# What makes a binder suit a bacterial threonylcarbamoyl-AMP synthase C-terminal domain

The target is a threonylcarbamoyl-AMP synthase C-terminal domain-containing protein from bacteria; the sequence used may be one domain of it.

Target sequence: MRSHYAPGAKVRLEADAPRPGEVMLGFGPVEADLNLSRAGDLTEAAANLFHHLHALDAMGAEGIAVSPIPETGLGRAINDRLRRAAAPKE

The site is formed mainly by two stretches of target helix, T43 to H54 and L74 to R84, with R2, Y5 and G73 contributing from loops. It mixes a greasy surface (A46, A47, L49, F50, L53, L74, A77) with a charged one, where the arginines R76, R81 and R84 surround a single acid, D80.

The binder is an 89-residue minibinder made of helices.

Starting binder sequence: MSIEEIVRKRLKKKLKEEKELKKLLLKIKKEYPDVTDEEIMKVGNKMFENIMEEFREEMKKVSSEEEIEKLIEIMKKLFVKMMKFIFNQ

In the starting model, the binder's D34 forms a salt bridge with the target's R76, and its K27 forms one with D80. The binder's Y32 covers R76 and A77, V35 sits on G73 and L74, and V43, K46, M47 and E54 line the T43 to H51 helix.

Every structure and every binding outcome here is computed by a prediction model; none is measured. "The parent" means the best design so far.

## K16L and Y32G

Q: Would the variant with K16L (helix 1) and Y32G (loop) be preferred over the parent for engaging the target?

A: No, the parent is predicted to bind far better, and it stays. K16 has no steady target contact, while Y32 lies over the target's R76 and A77. With both mutations, the model no longer settles on a docked arrangement. Glycine has no side chain to cover that patch, which may matter, though the pair was tested together.

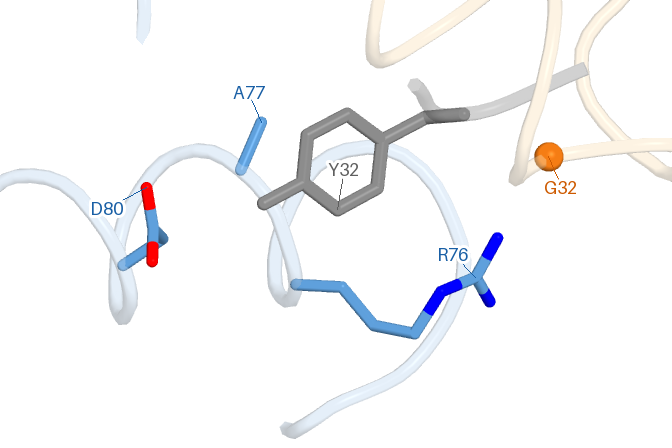
Close-up of Y32G, with the old side chain gray, the new one orange, and target residues R76, A77 and D80 blue. Dashes in these pictures mark polar contacts in a single prediction; the text follows the consensus of the predictions, so the two can differ.

## V35S and M47D

Q: How would binding to the target shift if the binder took on V35S (loop) and M47D (helix 3)?

A: It would probably weaken greatly, so the parent is kept. V35 rests on the target's G73 and L74, and M47 on A47. In the variant, neither contact can be placed with confidence. Both mutations put a polar or charged group where a greasy one sat, a likely cause, but their shares can't be separated.

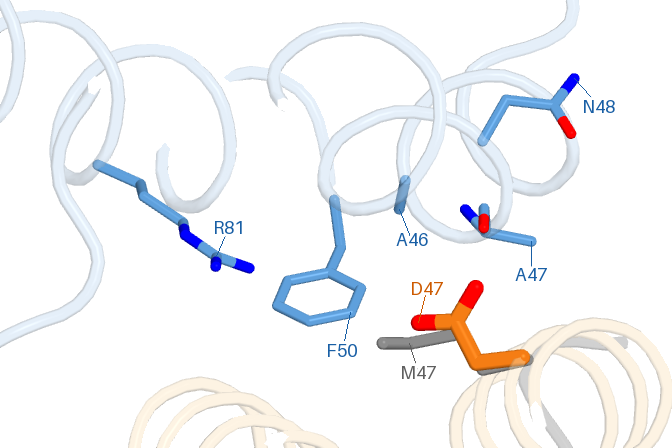
Close-up of M47D, with target residues A46, A47, N48, F50 and R81.

## L24A and M47Q

Q: If you tried L24A (helix 2) and M47Q (helix 3) in the binder, what outcome for binding would you anticipate?

A: Essentially no change is predicted, and the parent stays. Residue 24 only grazes the target's R81, as leucine or as alanine. Q47 still lies against A47, as M47 did. Glutamine is uncharged and similar in length to methionine, which may be why the contact survives.

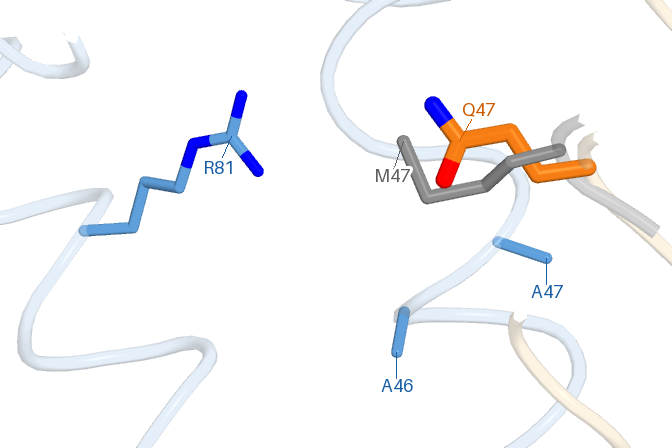
Close-up of M47Q, with target residues A46, A47 and R81.

## E20K

Q: Does E20K, on helix 2, leave the binding affinity of the binder intact?

A: Yes, predicted affinity is about the same, and the parent is not replaced. E20 has no steady contact, whereas K20 reaches the target's H4, and the binder's Y32 gains a hydrogen bond to D80. These extra contacts bring no predicted benefit, and the model doesn't show why.

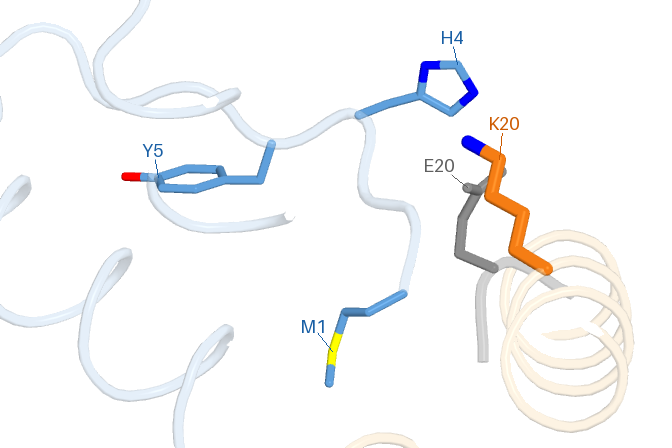
Close-up of E20K, with target residues M1, H4 and Y5.

## L78D and M82I

Q: I would appreciate it if you could let me know whether L78D and M82I, both on helix 4, tend to improve or spoil binding to the target.

A: Together they tend to improve it, by prediction, and this variant becomes the new parent. Neither position has a steady target contact before or after, so the contacts don't explain the gain. Nor can it be assigned to one mutation.

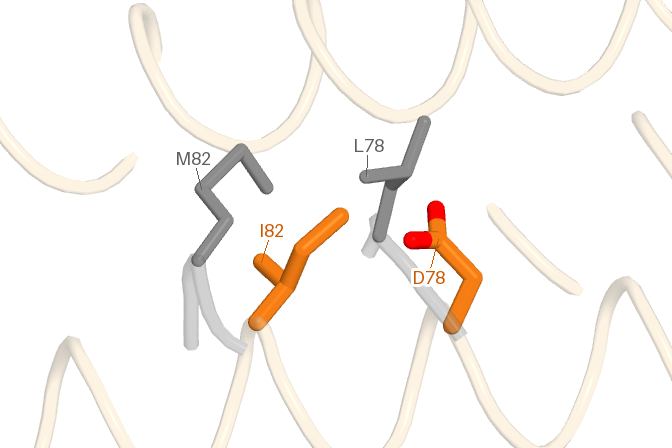
Close-up of L78D and M82I, with no target residue close enough to be drawn.

## Y32M

Q: We are trying to decide which designs to keep, so may I ask whether the Y32M variant, changed in the loop after helix 2, should bind the target worse than the parent?

A: Yes, it is predicted to bind worse, and the parent is retained. In the parent, Y32 covers the target's R76 and A77 and hydrogen-bonds to D80. M32 keeps the covering contact but loses the hydrogen bond, since methionine has no hydroxyl. That loss plausibly outweighs a new contact between the binder's I28 and A77; V43 also leaves A47.

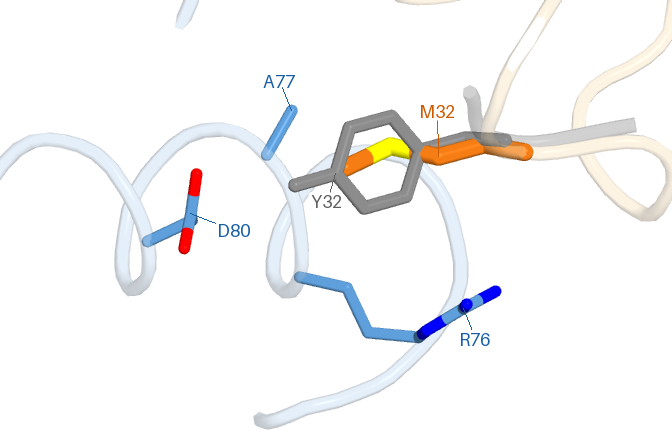
Close-up of Y32M, with target residues R76, A77 and D80.

## V35A

Q: Would the V35A variant, trimmed in the same loop, be preferred over the parent for engaging the target?

A: No, the parent is predicted to bind far better and is kept. V35 fills space against the target's G73 and L74; A35 just brushes L74, and the binder's V43 loses its own hold on L74. Alanine is probably too small to fill this spot. With only one mutation, the effect belongs to position 35.

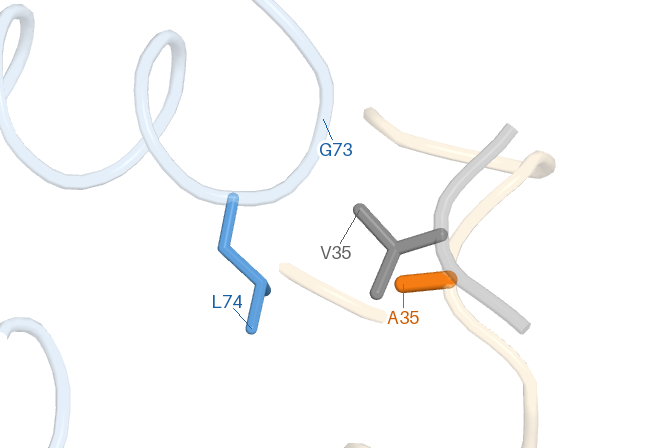
Close-up of V35A, with target residues G73 and L74.

## I28V and D34Q

Q: How would binding to the target shift if the binder took on I28V (helix 2) and D34Q (loop)?

A: It would likely weaken by a large margin, so the parent stays. I28 touches the target's L74, and D34 forms a salt bridge with R76. The variant has no reliable docked arrangement. Glutamine carries no charge to pair with the arginine, a likely contributor, but I28V came along and may share the blame.

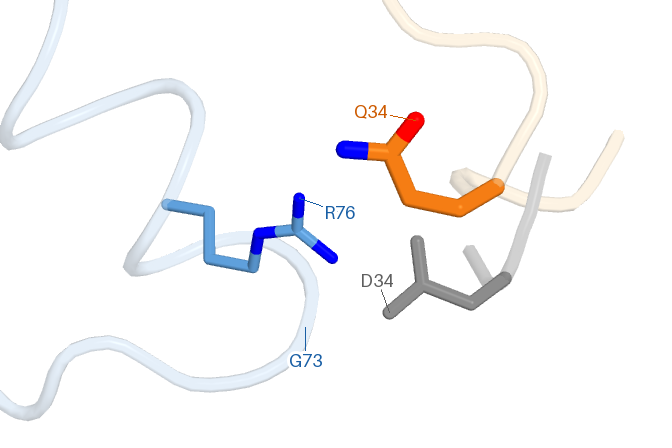
Close-up of D34Q, with target residues G73 and R76.

## V35A and N50H

Q: If you tried V35A again, now with N50H on helix 3, what outcome for binding would you anticipate?

A: A decline is predicted, and the parent remains. A35 keeps L74 but loses G73. N50's hydrogen bond to the target's N48 gives way to a contact between H50 and H51. The smaller side chain at 35 probably hurts again. The drop is less severe than with V35A alone, but N50H was never tested by itself.

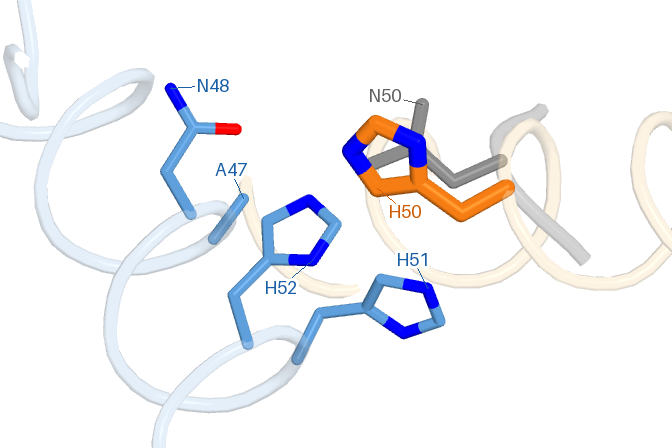
Close-up of N50H, with target residues A47, N48, H51 and H52.

## D34E and I74E

Q: Does the pair D34E (loop) and I74E (helix 4) leave the binding affinity of the binder intact?

A: No, predicted affinity increases, and this variant becomes the parent. E34 keeps the salt bridge to the target's R76, as expected when one acid replaces another. Residue 74 has no steady target contact either way, while the binder's I28 gains A77. Which mutation helps is unresolved.

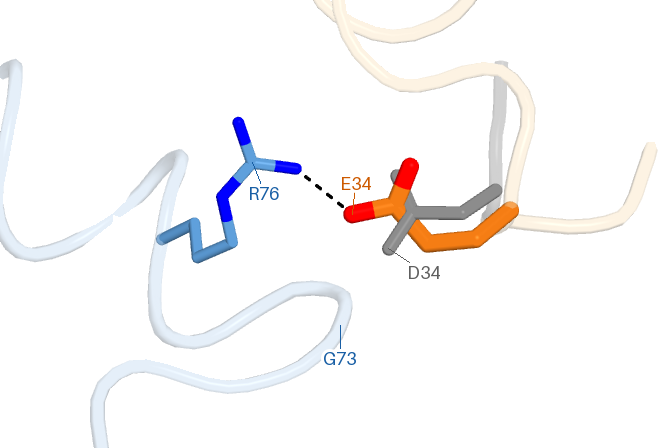
Close-up of D34E, with target residues G73 and R76.

## E17F and I28K

Q: I would appreciate it if you could let me know whether E17F (helix 1) and I28K (helix 2) tend to improve or spoil binding to the target.

A: They tend to spoil it badly, by prediction, and the parent is kept. E17 has no steady target contact, but I28 sits on the target's L74 and A77. The variant can't be docked with confidence. A charged lysine suits that greasy pair poorly, which may be the cause, though E17F isn't ruled out.

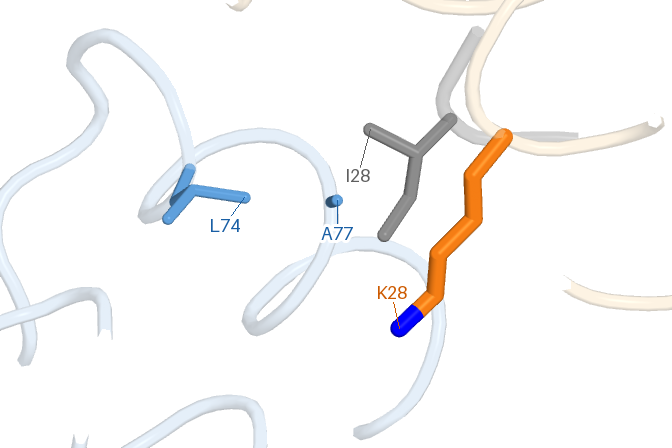
Close-up of I28K, with target residues L74 and A77.

## L24K and V62P

Q: We are trying to decide which designs to keep, so may I ask whether the variant with L24K (helix 2) and V62P (a loop) should bind the target worse than the parent?

A: No, it should bind better, by prediction, and it becomes the parent. The binder shifts on the target. L24 loses R81 on becoming lysine, and I28 leaves L74 and A77. In return, E31's backbone hydrogen-bonds to R76, Y32 hydrogen-bonds to D80, and E34 touches G73. K27 also moves away from the like-charged R84, which may help. The two mutations can't be told apart.

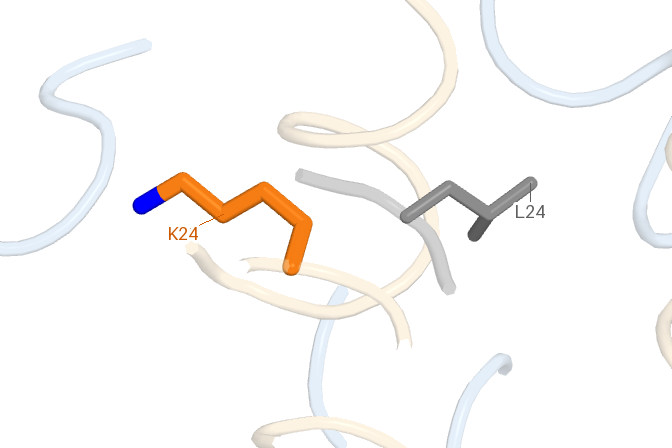
Close-up of L24K, with the old binder laid onto the new pose and no target residue close enough to be drawn.

## E34L and Q89E

Q: Would the variant with E34L (loop) and Q89E (the chain's end) be preferred over the parent for engaging the target?

A: No, the parent is predicted to bind far better, and it stays. E34 forms a salt bridge with the target's R76 and touches G73, while Q89 makes only slight contact with R2. No trustworthy pose remains after the change. Leucine can't pair with an arginine's charge, a probable factor, with Q89E as a possible partner in the loss.

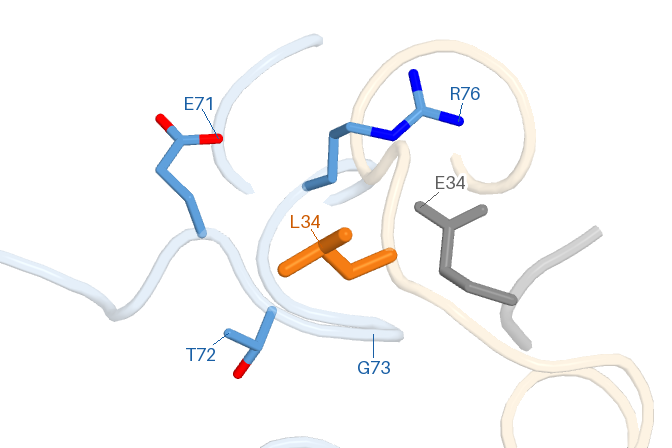
Close-up of E34L, with the variant laid onto the earlier design's pose and target residues E71, T72, G73 and R76.

## V35A and I86H

Q: How would binding to the target shift if the binder took on V35A (loop) and I86H (helix 4)?

A: It would probably weaken greatly, and the parent is kept. V35 covers the target's G73 and L74, and I86 rests on A46; neither contact can be placed reliably afterwards. V35A is damaging by itself in an earlier parent, so it likely contributes here, leaving the effect of I86H unclear.

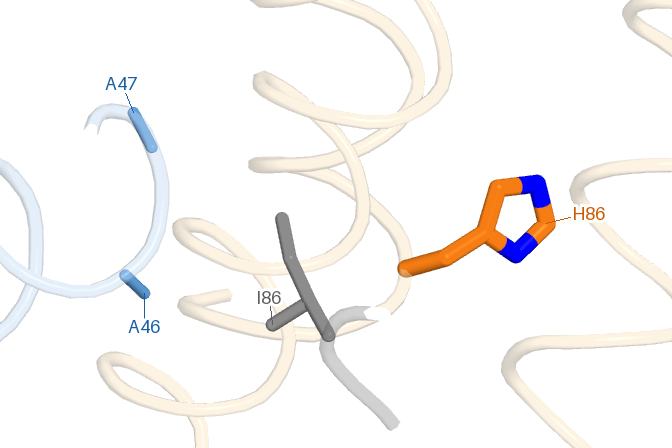
Close-up of I86H, with the variant laid onto the earlier design's pose and target residues A46 and A47.

## F85K and N88K

Q: If you tried F85K (helix 4) and N88K (the loop after it) in the binder, what outcome for binding would you anticipate?

A: A large decline is predicted, so the parent stays. F85 lies among the target's Y5, L49, F50, L53 and R81, and N88 touches D80, R81 and R84. Both lysines lose all steady contact, and the binder shifts, bringing K27 back near R84. Adding positive charge beside arginines, and removing an aromatic ring from a greasy pocket, probably both hurt.

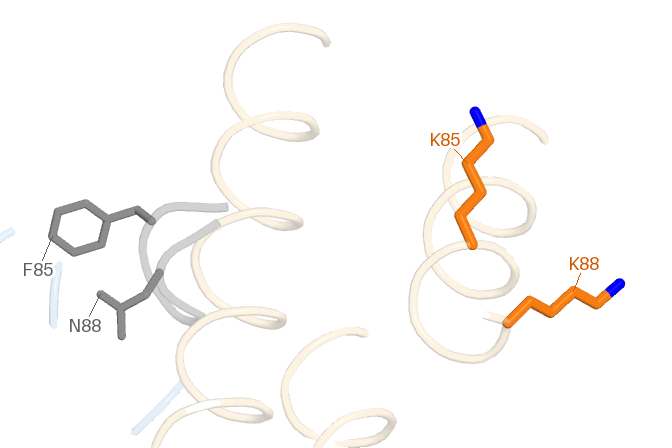
Close-up of F85K and N88K, with the old binder laid onto the new pose and no target residue close enough to be drawn.

## I86V

Q: Does I86V, on helix 4, leave the binding affinity of the binder intact?

A: No, predicted affinity increases, and the variant becomes the parent. V86 still sits on the target's A46, and the binder's K81 now reaches F50. Valine is slightly smaller but just as greasy, so it may simply fit better against the small alanine.

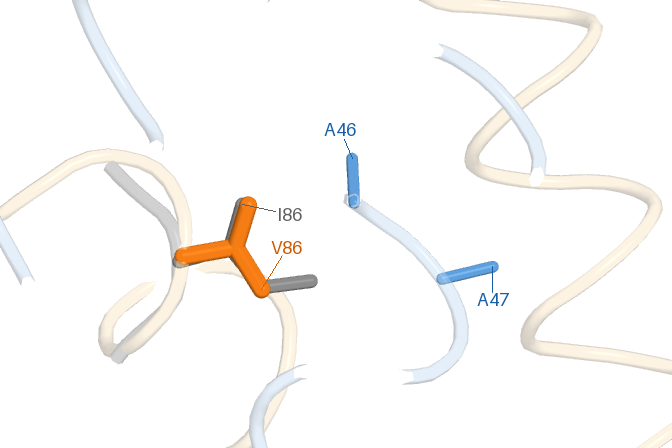
Close-up of I86V, with target residues A46 and A47.

## K46V and V80I

Q: I would appreciate it if you could let me know whether K46V (helix 3) and V80I (helix 4) tend to improve or spoil binding to the target.

A: They seem to do neither, by prediction, and the parent is kept. K46 touches the target's T43, E44 and A47; V46 keeps only A47. The binder's N50 also loses its hydrogen bond to A47's backbone. Residue 80 has no steady contact either way. Why these losses cost nothing isn't clear from the contacts.

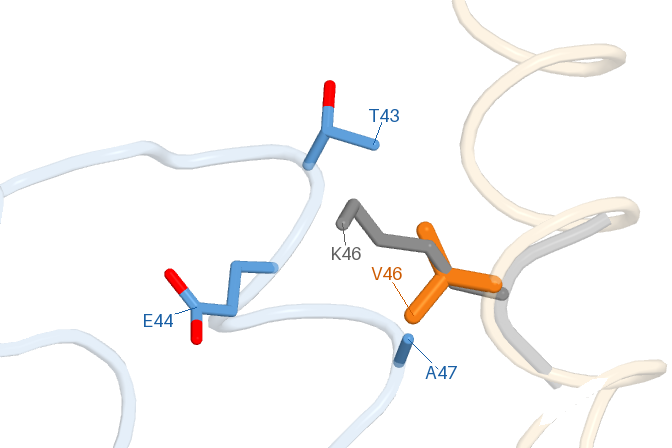
Close-up of K46V, with target residues T43, E44 and A47.

## K81E and N88L

Q: We are trying to decide which designs to keep, so may I ask whether the variant with K81E (helix 4) and N88L (the loop after it) should bind the target worse than the parent?

A: Yes, it is predicted to be worse than the parent, which stays. Residue 81 rests on the target's F50 as lysine or glutamate. N88, however, hydrogen-bonds to R81 and to the backbone of A77 and R81, and L88 merely skims R81 and R84. Leucine can't form those side-chain hydrogen bonds, the likelier cause, although K81E isn't cleared.

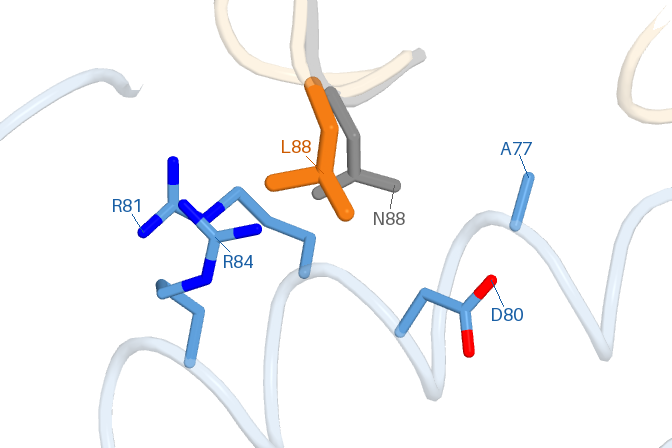
Close-up of N88L, with target residues A77, D80, R81 and R84.

## The design that remains

The best design is therefore the parent that came from I86V. It carries L24K, D34E, V62P, I74E, L78D, M82I and I86V, and is predicted to bind far better than the start.

Final binder sequence: MSIEEIVRKRLKKKLKEEKELKKKLLKIKKEYPEVTDEEIMKVGNKMFENIMEEFREEMKKPSSEEEIEKLIEEMKKDFVKIMKFVFNQ

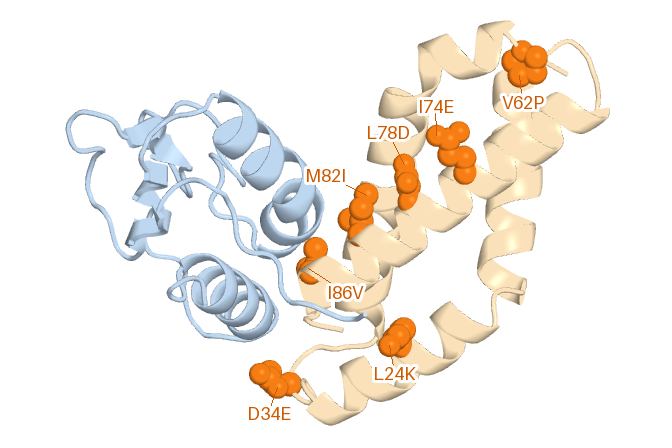
The whole final complex, with the target pale blue, the binder pale orange, and the side chains that differ from the start shown as orange spheres.

## What this target wants from a binder

Q: Which positions carry the interface, and what does each need?

A: The predictions favor a loop, residues 32 to 35, that meets the target's R76 with matched chemistry. Position 32 wants tyrosine, which covers R76 and A77 and can hydrogen-bond to D80; methionine alone does worse. Position 34 wants an acid for R76: aspartate and glutamate both serve, while glutamine and leucine appear only in failed pairs. Position 35 wants valine's bulk against G73 and L74, since alanine alone is costly.

On helix 4, the predictions favor an aromatic at 85 among Y5, L49, F50 and R81, and a small greasy residue at 86 against A46. Asparagine suits 88, where it hydrogen-bonds near R81; lysine and leucine there both came in losing pairs. Helix 3 looks more forgiving: M47Q and K46V, each tested with a partner, change little.

Q: What should be avoided?

A: The predictions disfavor extra positive charge near R81 and R84, loss of the acid facing R76, and shrinking the side chain at 35. Charge on greasy contacts also looks risky, as with M47D and I28K, though both were tested in pairs. Finally, some predicted gains come from positions without target contacts, such as L78D with M82I, so contacts alone don't tell the whole story.